User: The target is amicyanin-alpha from Hyphomicrobiaceae, and the binder is a nanobody.

Target sequence: MRSVWRRAALIVLAQALAVPAPAGEVVQVKINDLAFVPAEITVKVGDKIEWVNEDFIDHTATAKSGEWDVMVPAGKSGQVPLDHAATITYFCRVHPGMTGTIQVSADR

Starting nanobody: QLQLVESGGGLVQAGGSLRLSCTASGSTSKAGWFRQGPGKEREFVAVIKWSDGVSYYVDSVKGRFTISRDNAKNTLYLQMNSLKSEDTAVYYCAARSPRDGKETYWGKGTRVTVSS

Predicted structure:
Amino acid sequence: MRSVWRRAALIVLAQALAVPAPAGEVVQVKINDLAFVPAEITVKVGDKIEWVNEDFIDHTATAKSGEWDVMVPAGKSGQVPLDHAATITYFCRVHPGMTGTIQVSADR
Amino acid sequence: QLQLVESGGGLVQAGGSLRLSCTASGSTSKAGWFRQGPGKEREFVAVIKWSDGVSYYVDSVKGRFTISRDNAKNTLYLQMNSLKSEDTAVYYCAARSPRDGKETYWGKGTRVTVSS
Repeated sequence: MRSVWRRAALIVLAQALAVPAPAGEVVQVKINDLAFVPAEITVKVGDKIEWVNEDFIDHTATAKSGEWDVMVPAGKSGQVPLDHAATITYFCRVHPGMTGTIQVSADR
Repeated sequence: QLQLVESGGGLVQAGGSLRLSCTASGSTSKAGWFRQGPGKEREFVAVIKWSDGVSYYVDSVKGRFTISRDNAKNTLYLQMNSLKSEDTAVYYCAARSPRDGKETYWGKGTRVTVSS
């Protein structure tokens, strides 16, 4: 009778999962009653803005600098990433009196 | 569940005037007028901001059209002056109820024909 002693050394390497830096936040601005709500916000580099259009007409969020022009159809949303520190003024191309301001901070 | 009925459309000579009405079956939180010309997409005409009563217009009607409302009658108006052939369209009223702020309710439309 042959007894074969097989010792399988199971080496379990505990790998520390690299936890990535927290992603930027999505900061919501509502479009309601022909206004951006809130009209003035402060966010950080790496954040995204999400406009949620609660009006029954289409709007845009258009940077005065021309750096972005986001279409936000009625009942829909649109996003833009904020990748550098700036004070950004923006408006709706269809309704130029609809204005907003985003202060983008480099603070970490 | 909000019902909207437009009226006041018709045939009018260029330079003439019409007043459109839109009666809602209940209270509205915001309201506006849209139009669809032959072979075109529906386009924004005018809206009234409910919070402060300020009105907005598409550029082509500024100075000629006036939106107003009568909250006691749940009625929205569009006064159309100095009408042009390009104003020929089916005019729709649109509104939202205070209870359901995301649902847009549309009327069946009223036809406006501007002859030269």

What is the site like?

Expert: It consists mostly of target loops: Asp33 and Leu34, next to the strand residue Asn32; Glu54, Asp55, Phe56 and Ile57; and Val94 through Gly97. Numbering is sequential along each chain, with no antibody scheme. All structures and outcomes here come from computational prediction, not from an assay.

User: How does the nanobody fare with Lys49Arg + Lys102Tyr?

Expert: The calculation disfavors it against the start, our initial baseline. The pair keeps a positive charge in CDR2 and trades one for a ring in CDR3. Neither design has a reliable placement on the target, so contacts cannot explain the difference.

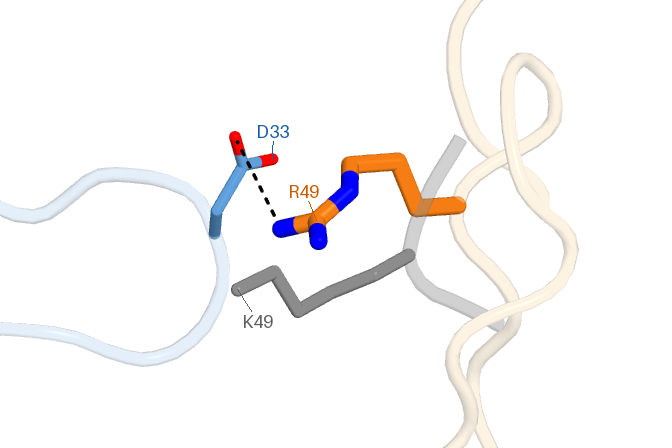
Lys49Arg near target Asp33, with the old binder laid onto the new pose, the old side chain gray, the new one orange and the target blue. Throughout, dashed lines are the polar contacts of just the one model drawn; the discussion ignores those that don't recur across predictions.

User: What about Lys30Arg + Ser51Lys?

Expert: This pair is expected to reduce affinity. It keeps CDR1's charge and adds a positive one to CDR2, which might seem to suit an acidic site, but the binding mode stays uncertain.

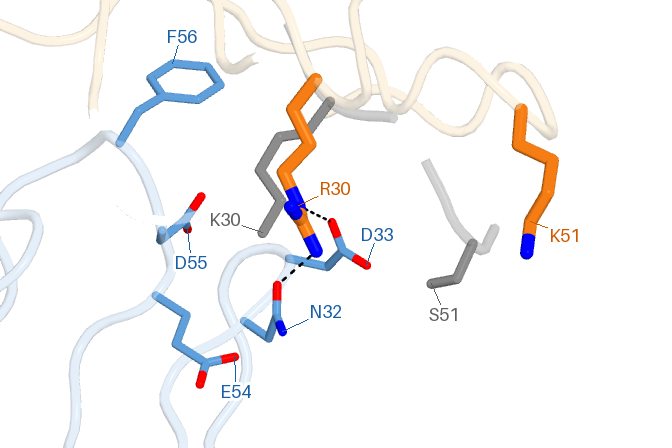
Lys30Arg + Ser51Lys with target Asn32, Asp33, Glu54, Asp55 and Phe56.

User: And Ser29Tyr, in CDR1?

Expert: Predicted affinity is essentially unchanged, so the start remains the baseline. Replacing the small serine with an aromatic ring does not settle the pose.

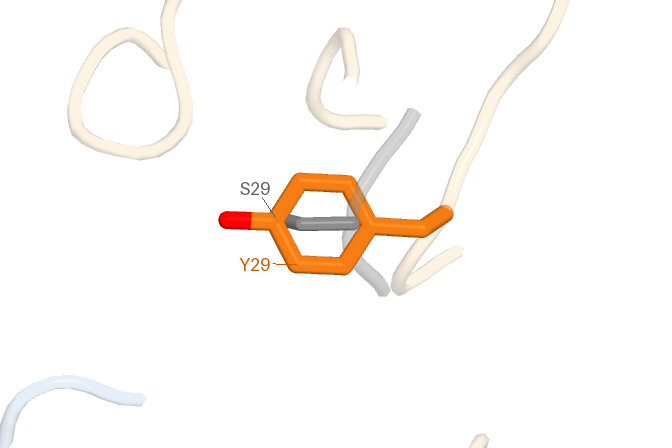
Ser29Tyr, with no target residue close enough to draw.

User: What does the same swap do in CDR2, Ser51Tyr?

Expert: It is disfavored by the calculation. Without a dependable pose, the cost of the added bulk goes unexplained.

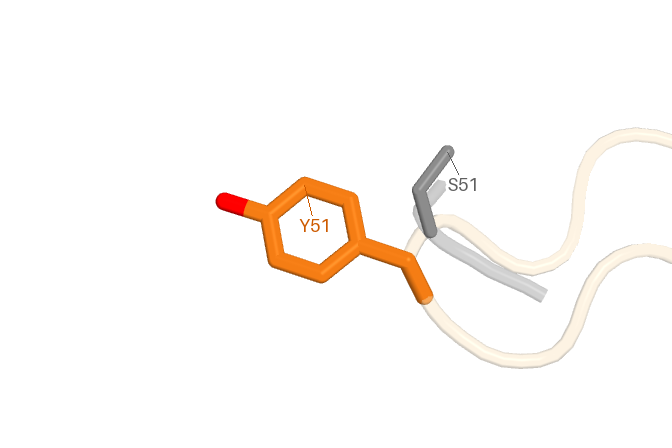
Ser51Tyr, with the old binder laid onto the new pose and no target residue in drawing range.

User: How about Lys30Arg + Arg96Ile?

Expert: Together they are expected to reduce affinity. CDR3 exchanges a charge for a branched hydrophobic side chain, but the placement is still unresolved, and neither mutation can be blamed alone.

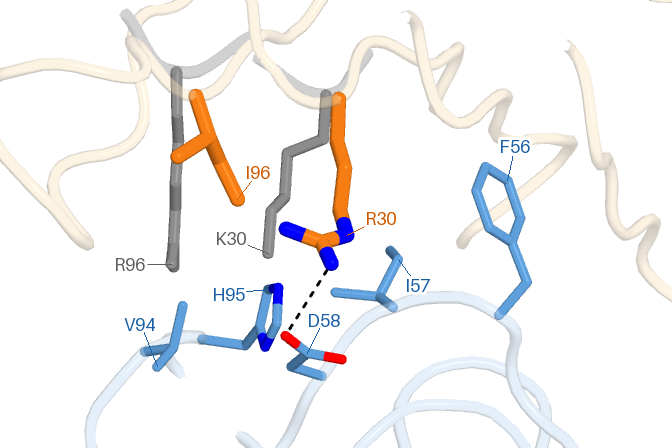
Lys30Arg + Arg96Ile with target Phe56, Ile57, Asp58, Val94 and His95, the old binder laid onto the new pose.

User: And Gly32Phe?

Expert: The calculation disfavors it. A large ring appears at the end of CDR1 where there was no side chain, and again there are no trustworthy contacts to interpret.

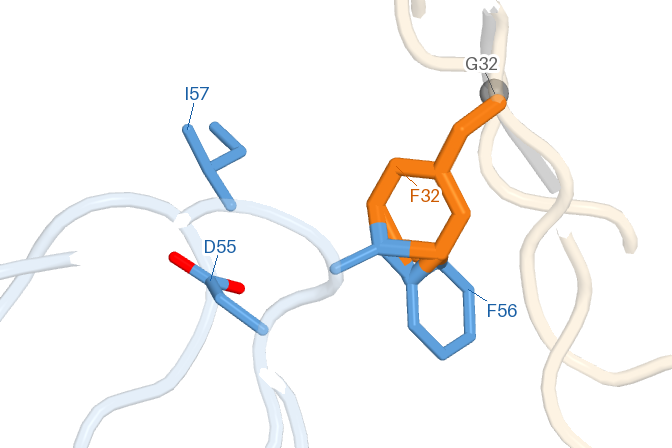
Gly32Phe near target Asp55, Phe56 and Ile57, the old binder laid onto the new pose.

User: What happens with Lys30Leu + Ser55Thr?

Expert: This design is strongly favored by the calculation and becomes the baseline. The nanobody now has a well-defined pose, with its Leu30 against target Leu34, Asp55 and Phe56. Leucine plausibly suits the nonpolar faces of Leu34 and Phe56 better than a charged lysine does. Thr55, in CDR2, makes no consistent target contact, so Leu30 is the likelier contributor, though the pair does not isolate it.

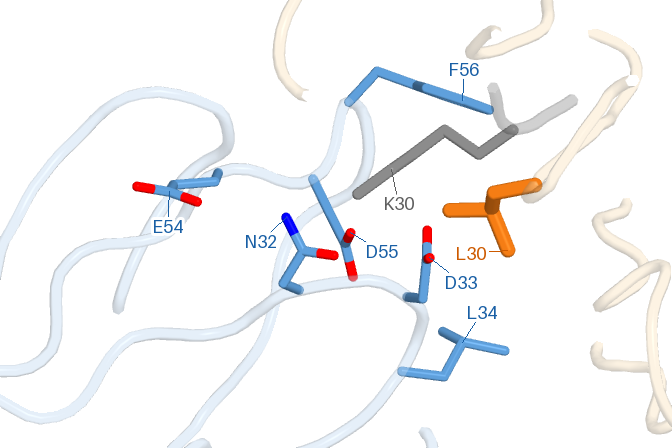
Lys30Leu among target Asn32, Asp33, Leu34, Glu54, Asp55 and Phe56.

User: On that baseline, what does Tyr56Asn do?

Expert: It is expected to reduce affinity sharply. The tyrosine, at the end of CDR2, rests against target Leu34 and His95. Asparagine still touches His95 and hydrogen-bonds to the target's Val94 backbone, but loses Leu34. The new bond apparently cannot replace the ring's broad packing.

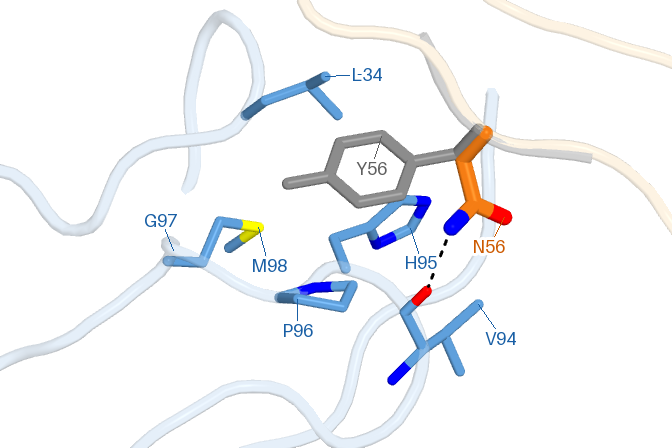
Tyr56Asn with target Leu34 and the loop from Val94 to Met98.

User: And Ser29Tyr in this background?

Expert: Here it is heavily disfavored by the calculation. Serine only grazes target Asp33, whereas tyrosine lies against it and hydrogen-bonds to Asn32. Binder Ser51 also gains a hydrogen bond to Asp33, and binder Val47 trades target Phe56 for Leu34. However, binder Arg96 loses its salt bridge to Asp33, and binder Lys102 its packing with Glu54. The interface seems to shift, giving up more than it gains.

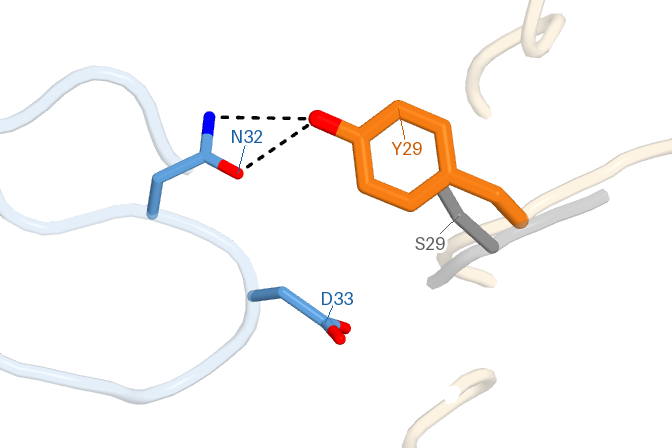
Ser29Tyr beside target Asn32 and Asp33.

User: What about Val47Trp + Gly101Leu?

Expert: The pair is expected to reduce affinity greatly. In the baseline, Val47 at the start of CDR2 meets target Phe56 and Ile57, while Gly101 in CDR3 just brushes target Asn32. With both enlarged, the pose becomes uncertain. Crowding is plausible, but this design cannot say where.

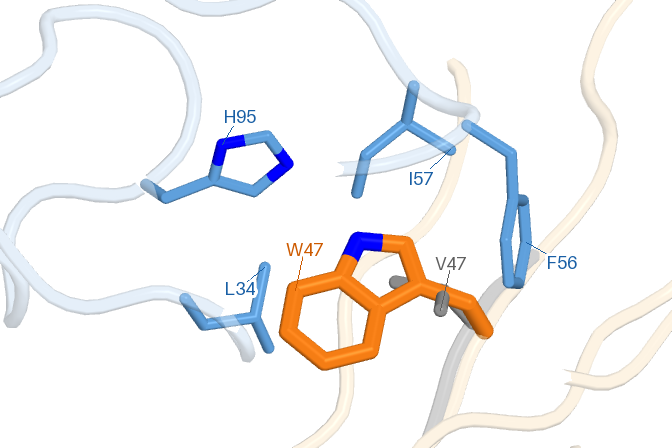
Val47Trp from the double mutant, laid onto the baseline pose, with target Leu34, Phe56, Ile57 and His95.

User: How does Val47Tyr compare with the baseline?

Expert: The calculation strongly disfavors it. Valine's fit against target Phe56 and Ile57 gives way to an unreliable placement, suggesting too little room for a long aromatic side chain.

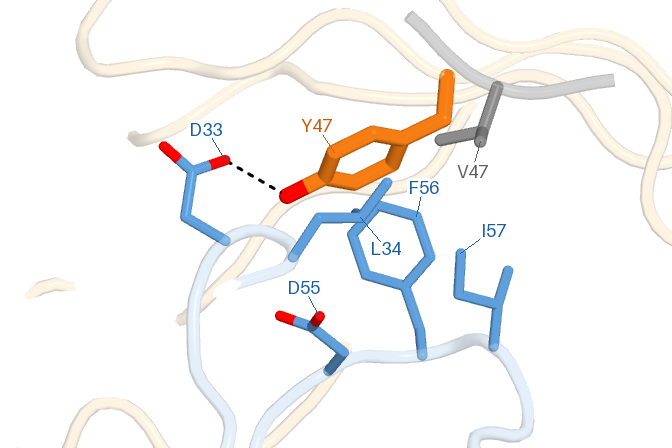
Val47Tyr with target Asp33, Leu34, Asp55, Phe56 and Ile57.

User: And Gly32Lys + Arg96Tyr?

Expert: A large reduction in affinity is expected. Binder Arg96 forms salt bridges with target Asp33 and Asp55 and a hydrogen bond to the Glu54 backbone. Tyrosine cannot supply that charge, while lysine adds bulk and charge where glycine lightly touches target Phe56. Either mutation could explain why the pose is no longer well defined.

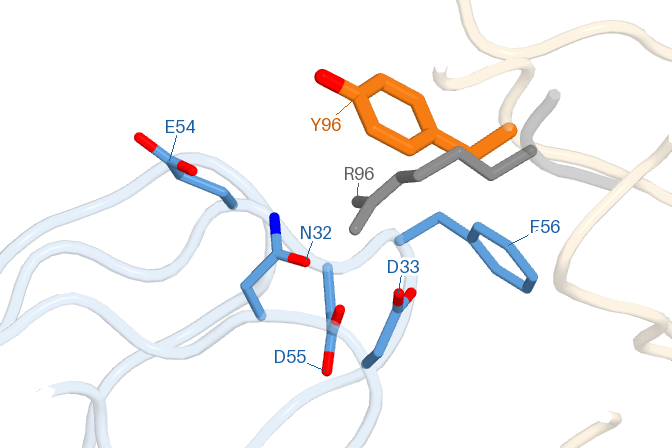
Arg96Tyr laid onto the baseline pose, with target Asn32, Asp33, Glu54, Asp55 and Phe56.

User: What does Val47Trp do alone?

Expert: It is strongly disfavored by the calculation. The pose becomes uncertain even without Gly101Leu, so tryptophan is enough to do the damage. As with tyrosine, the space beside target Phe56 and Ile57 appears better suited to compact valine.

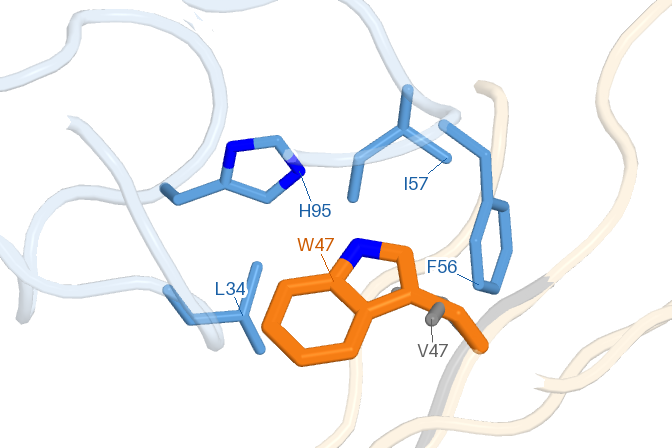
Val47Trp laid onto the baseline pose, with target Leu34, Phe56, Ile57 and His95.

User: What about Ala31Phe, in CDR1?

Expert: This mutation is expected to reduce affinity substantially. Like alanine, phenylalanine makes only glancing contact with target Phe56, and binder Arg96 loses its salt bridge to target Asp33. The ring seems to disturb its surroundings without adding useful packing.

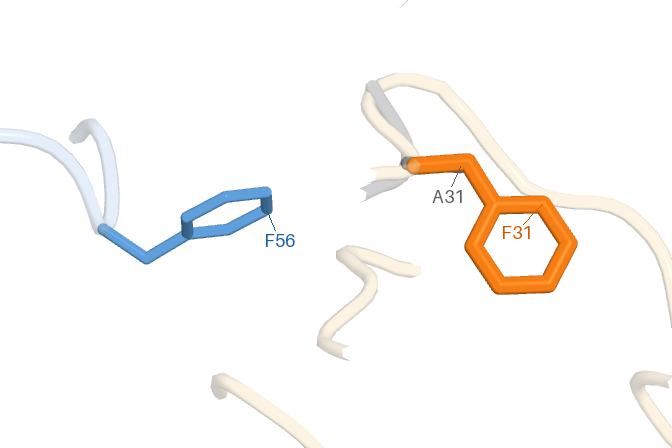
Ala31Phe near target Phe56.

User: And Lys49Arg on its own?

Expert: The calculation favors it, and it joins the baseline. Lysine hydrogen-bonds to the backbone of target Asp33; arginine bonds to the backbones of both Asp33 and Leu34 and lies against both residues. Its broad guanidinium group, with several donors, probably outweighs the lost salt bridge between binder Lys102 and target Glu54. The earlier design containing this mutation had a different background and also carried Lys102Tyr, so it was no verdict on arginine alone.

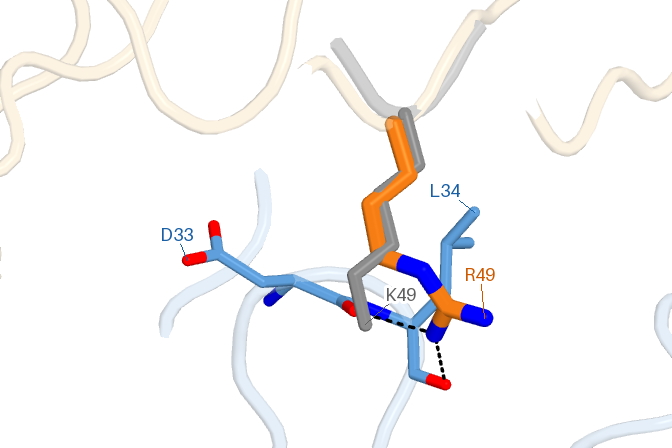
Lys49Arg beside target Asp33 and Leu34.

User: How does Tyr56Arg fare?

Expert: It is heavily disfavored by the calculation. In this baseline, tyrosine contacts target Leu34 and His95 and hydrogen-bonds to the Gly97 backbone. Arginine instead contacts Val94 and His95 and bonds to the Val94 backbone. Elsewhere, binder Leu30 loses its packing with target Asp33, and binder Arg96 with target Phe56. Both replacements for the tyrosine give up Leu34, suggesting that this contact matters.

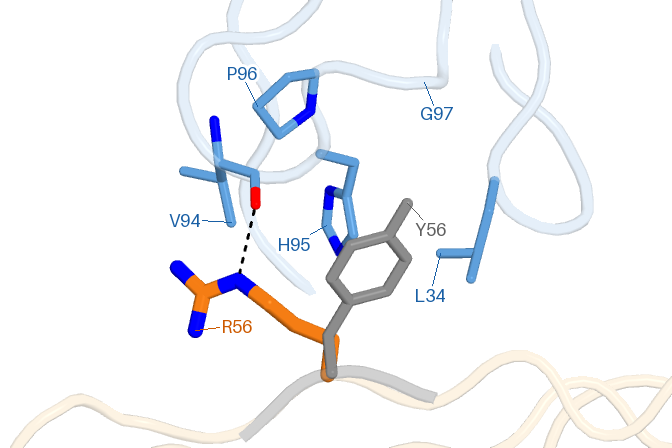
Tyr56Arg with target Leu34, Val94, His95, Pro96 and Gly97.

User: What about Arg96Lys?

Expert: It is expected to enhance affinity and is carried forward. Lysine keeps the salt bridges to target Asp33 and Asp55, the hydrogen bond to the Glu54 backbone and the contact with Phe56, and adds a hydrogen bond to Asn32. Its smaller charged tip may fit this polar cluster more neatly.

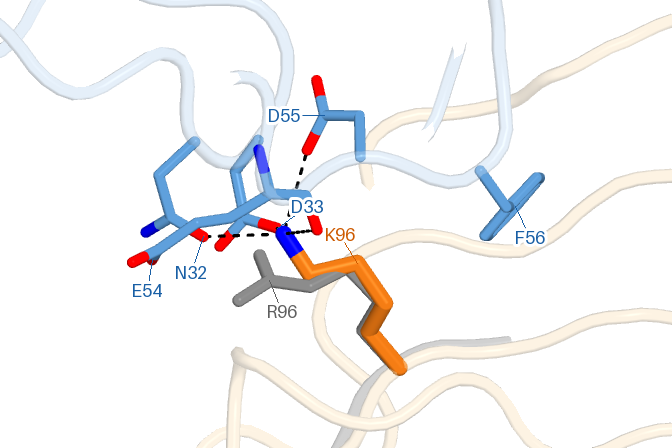
Arg96Lys among target Asn32, Asp33, Glu54, Asp55 and Phe56.

User: Which design ranks highest overall?

Expert: The one carrying Lys30Leu + Lys49Arg + Ser55Thr + Arg96Lys. The calculation strongly favors it over the start and predicts its interface with confidence.

Its sequence: QLQLVESGGGLVQAGGSLRLSCTASGSTSLAGWFRQGPGKEREFVAVIRWSDGVTYYVDSVKGRFTISRDNAKNTLYLQMNSLKSEDTAVYYCAAKSPRDGKETYWGKGTRVTVSS

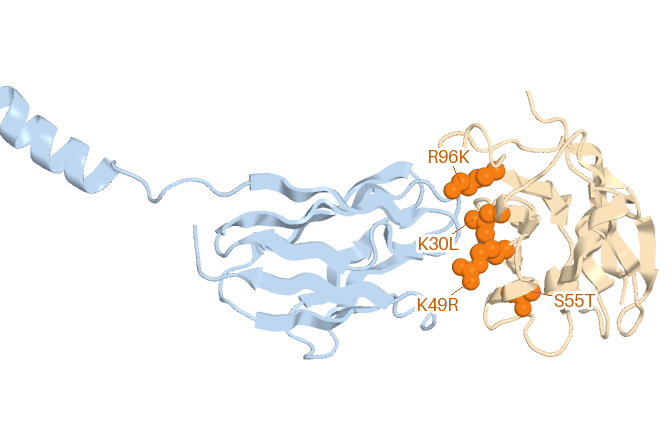
The final complex, with the target pale blue, the binder pale orange and side chains that differ from the start as orange spheres.

User: So what does this target want from a binder?

Expert: The predictions favor a hydrophobic core with precisely placed positive charges beside it. Binder Leu30 covers target Leu34 and Phe56, and compact Val47 meets target Phe56 and Ile57. Binder Phe34, Phe44, Ala94 and Thr104 complete that packing, though none is varied here. At binder position 56, tyrosine spanning target Leu34 and His95 is favored over asparagine or arginine.

At the polar edge, the preferred basic residue depends on its partners: arginine at binder position 49 for the backbone of target Asp33 and Leu34, and lysine at 96 for target Asn32, Asp33 and Asp55.

Once the pose is established, the predictions favor keeping binder positions 29, 31 and 47 small, and nothing tried supports replacing Gly32. They argue against aromatic bulk at those positions, and against new hydrogen bonds that come at the cost of hydrophobic packing or the salt bridge to target Asp33.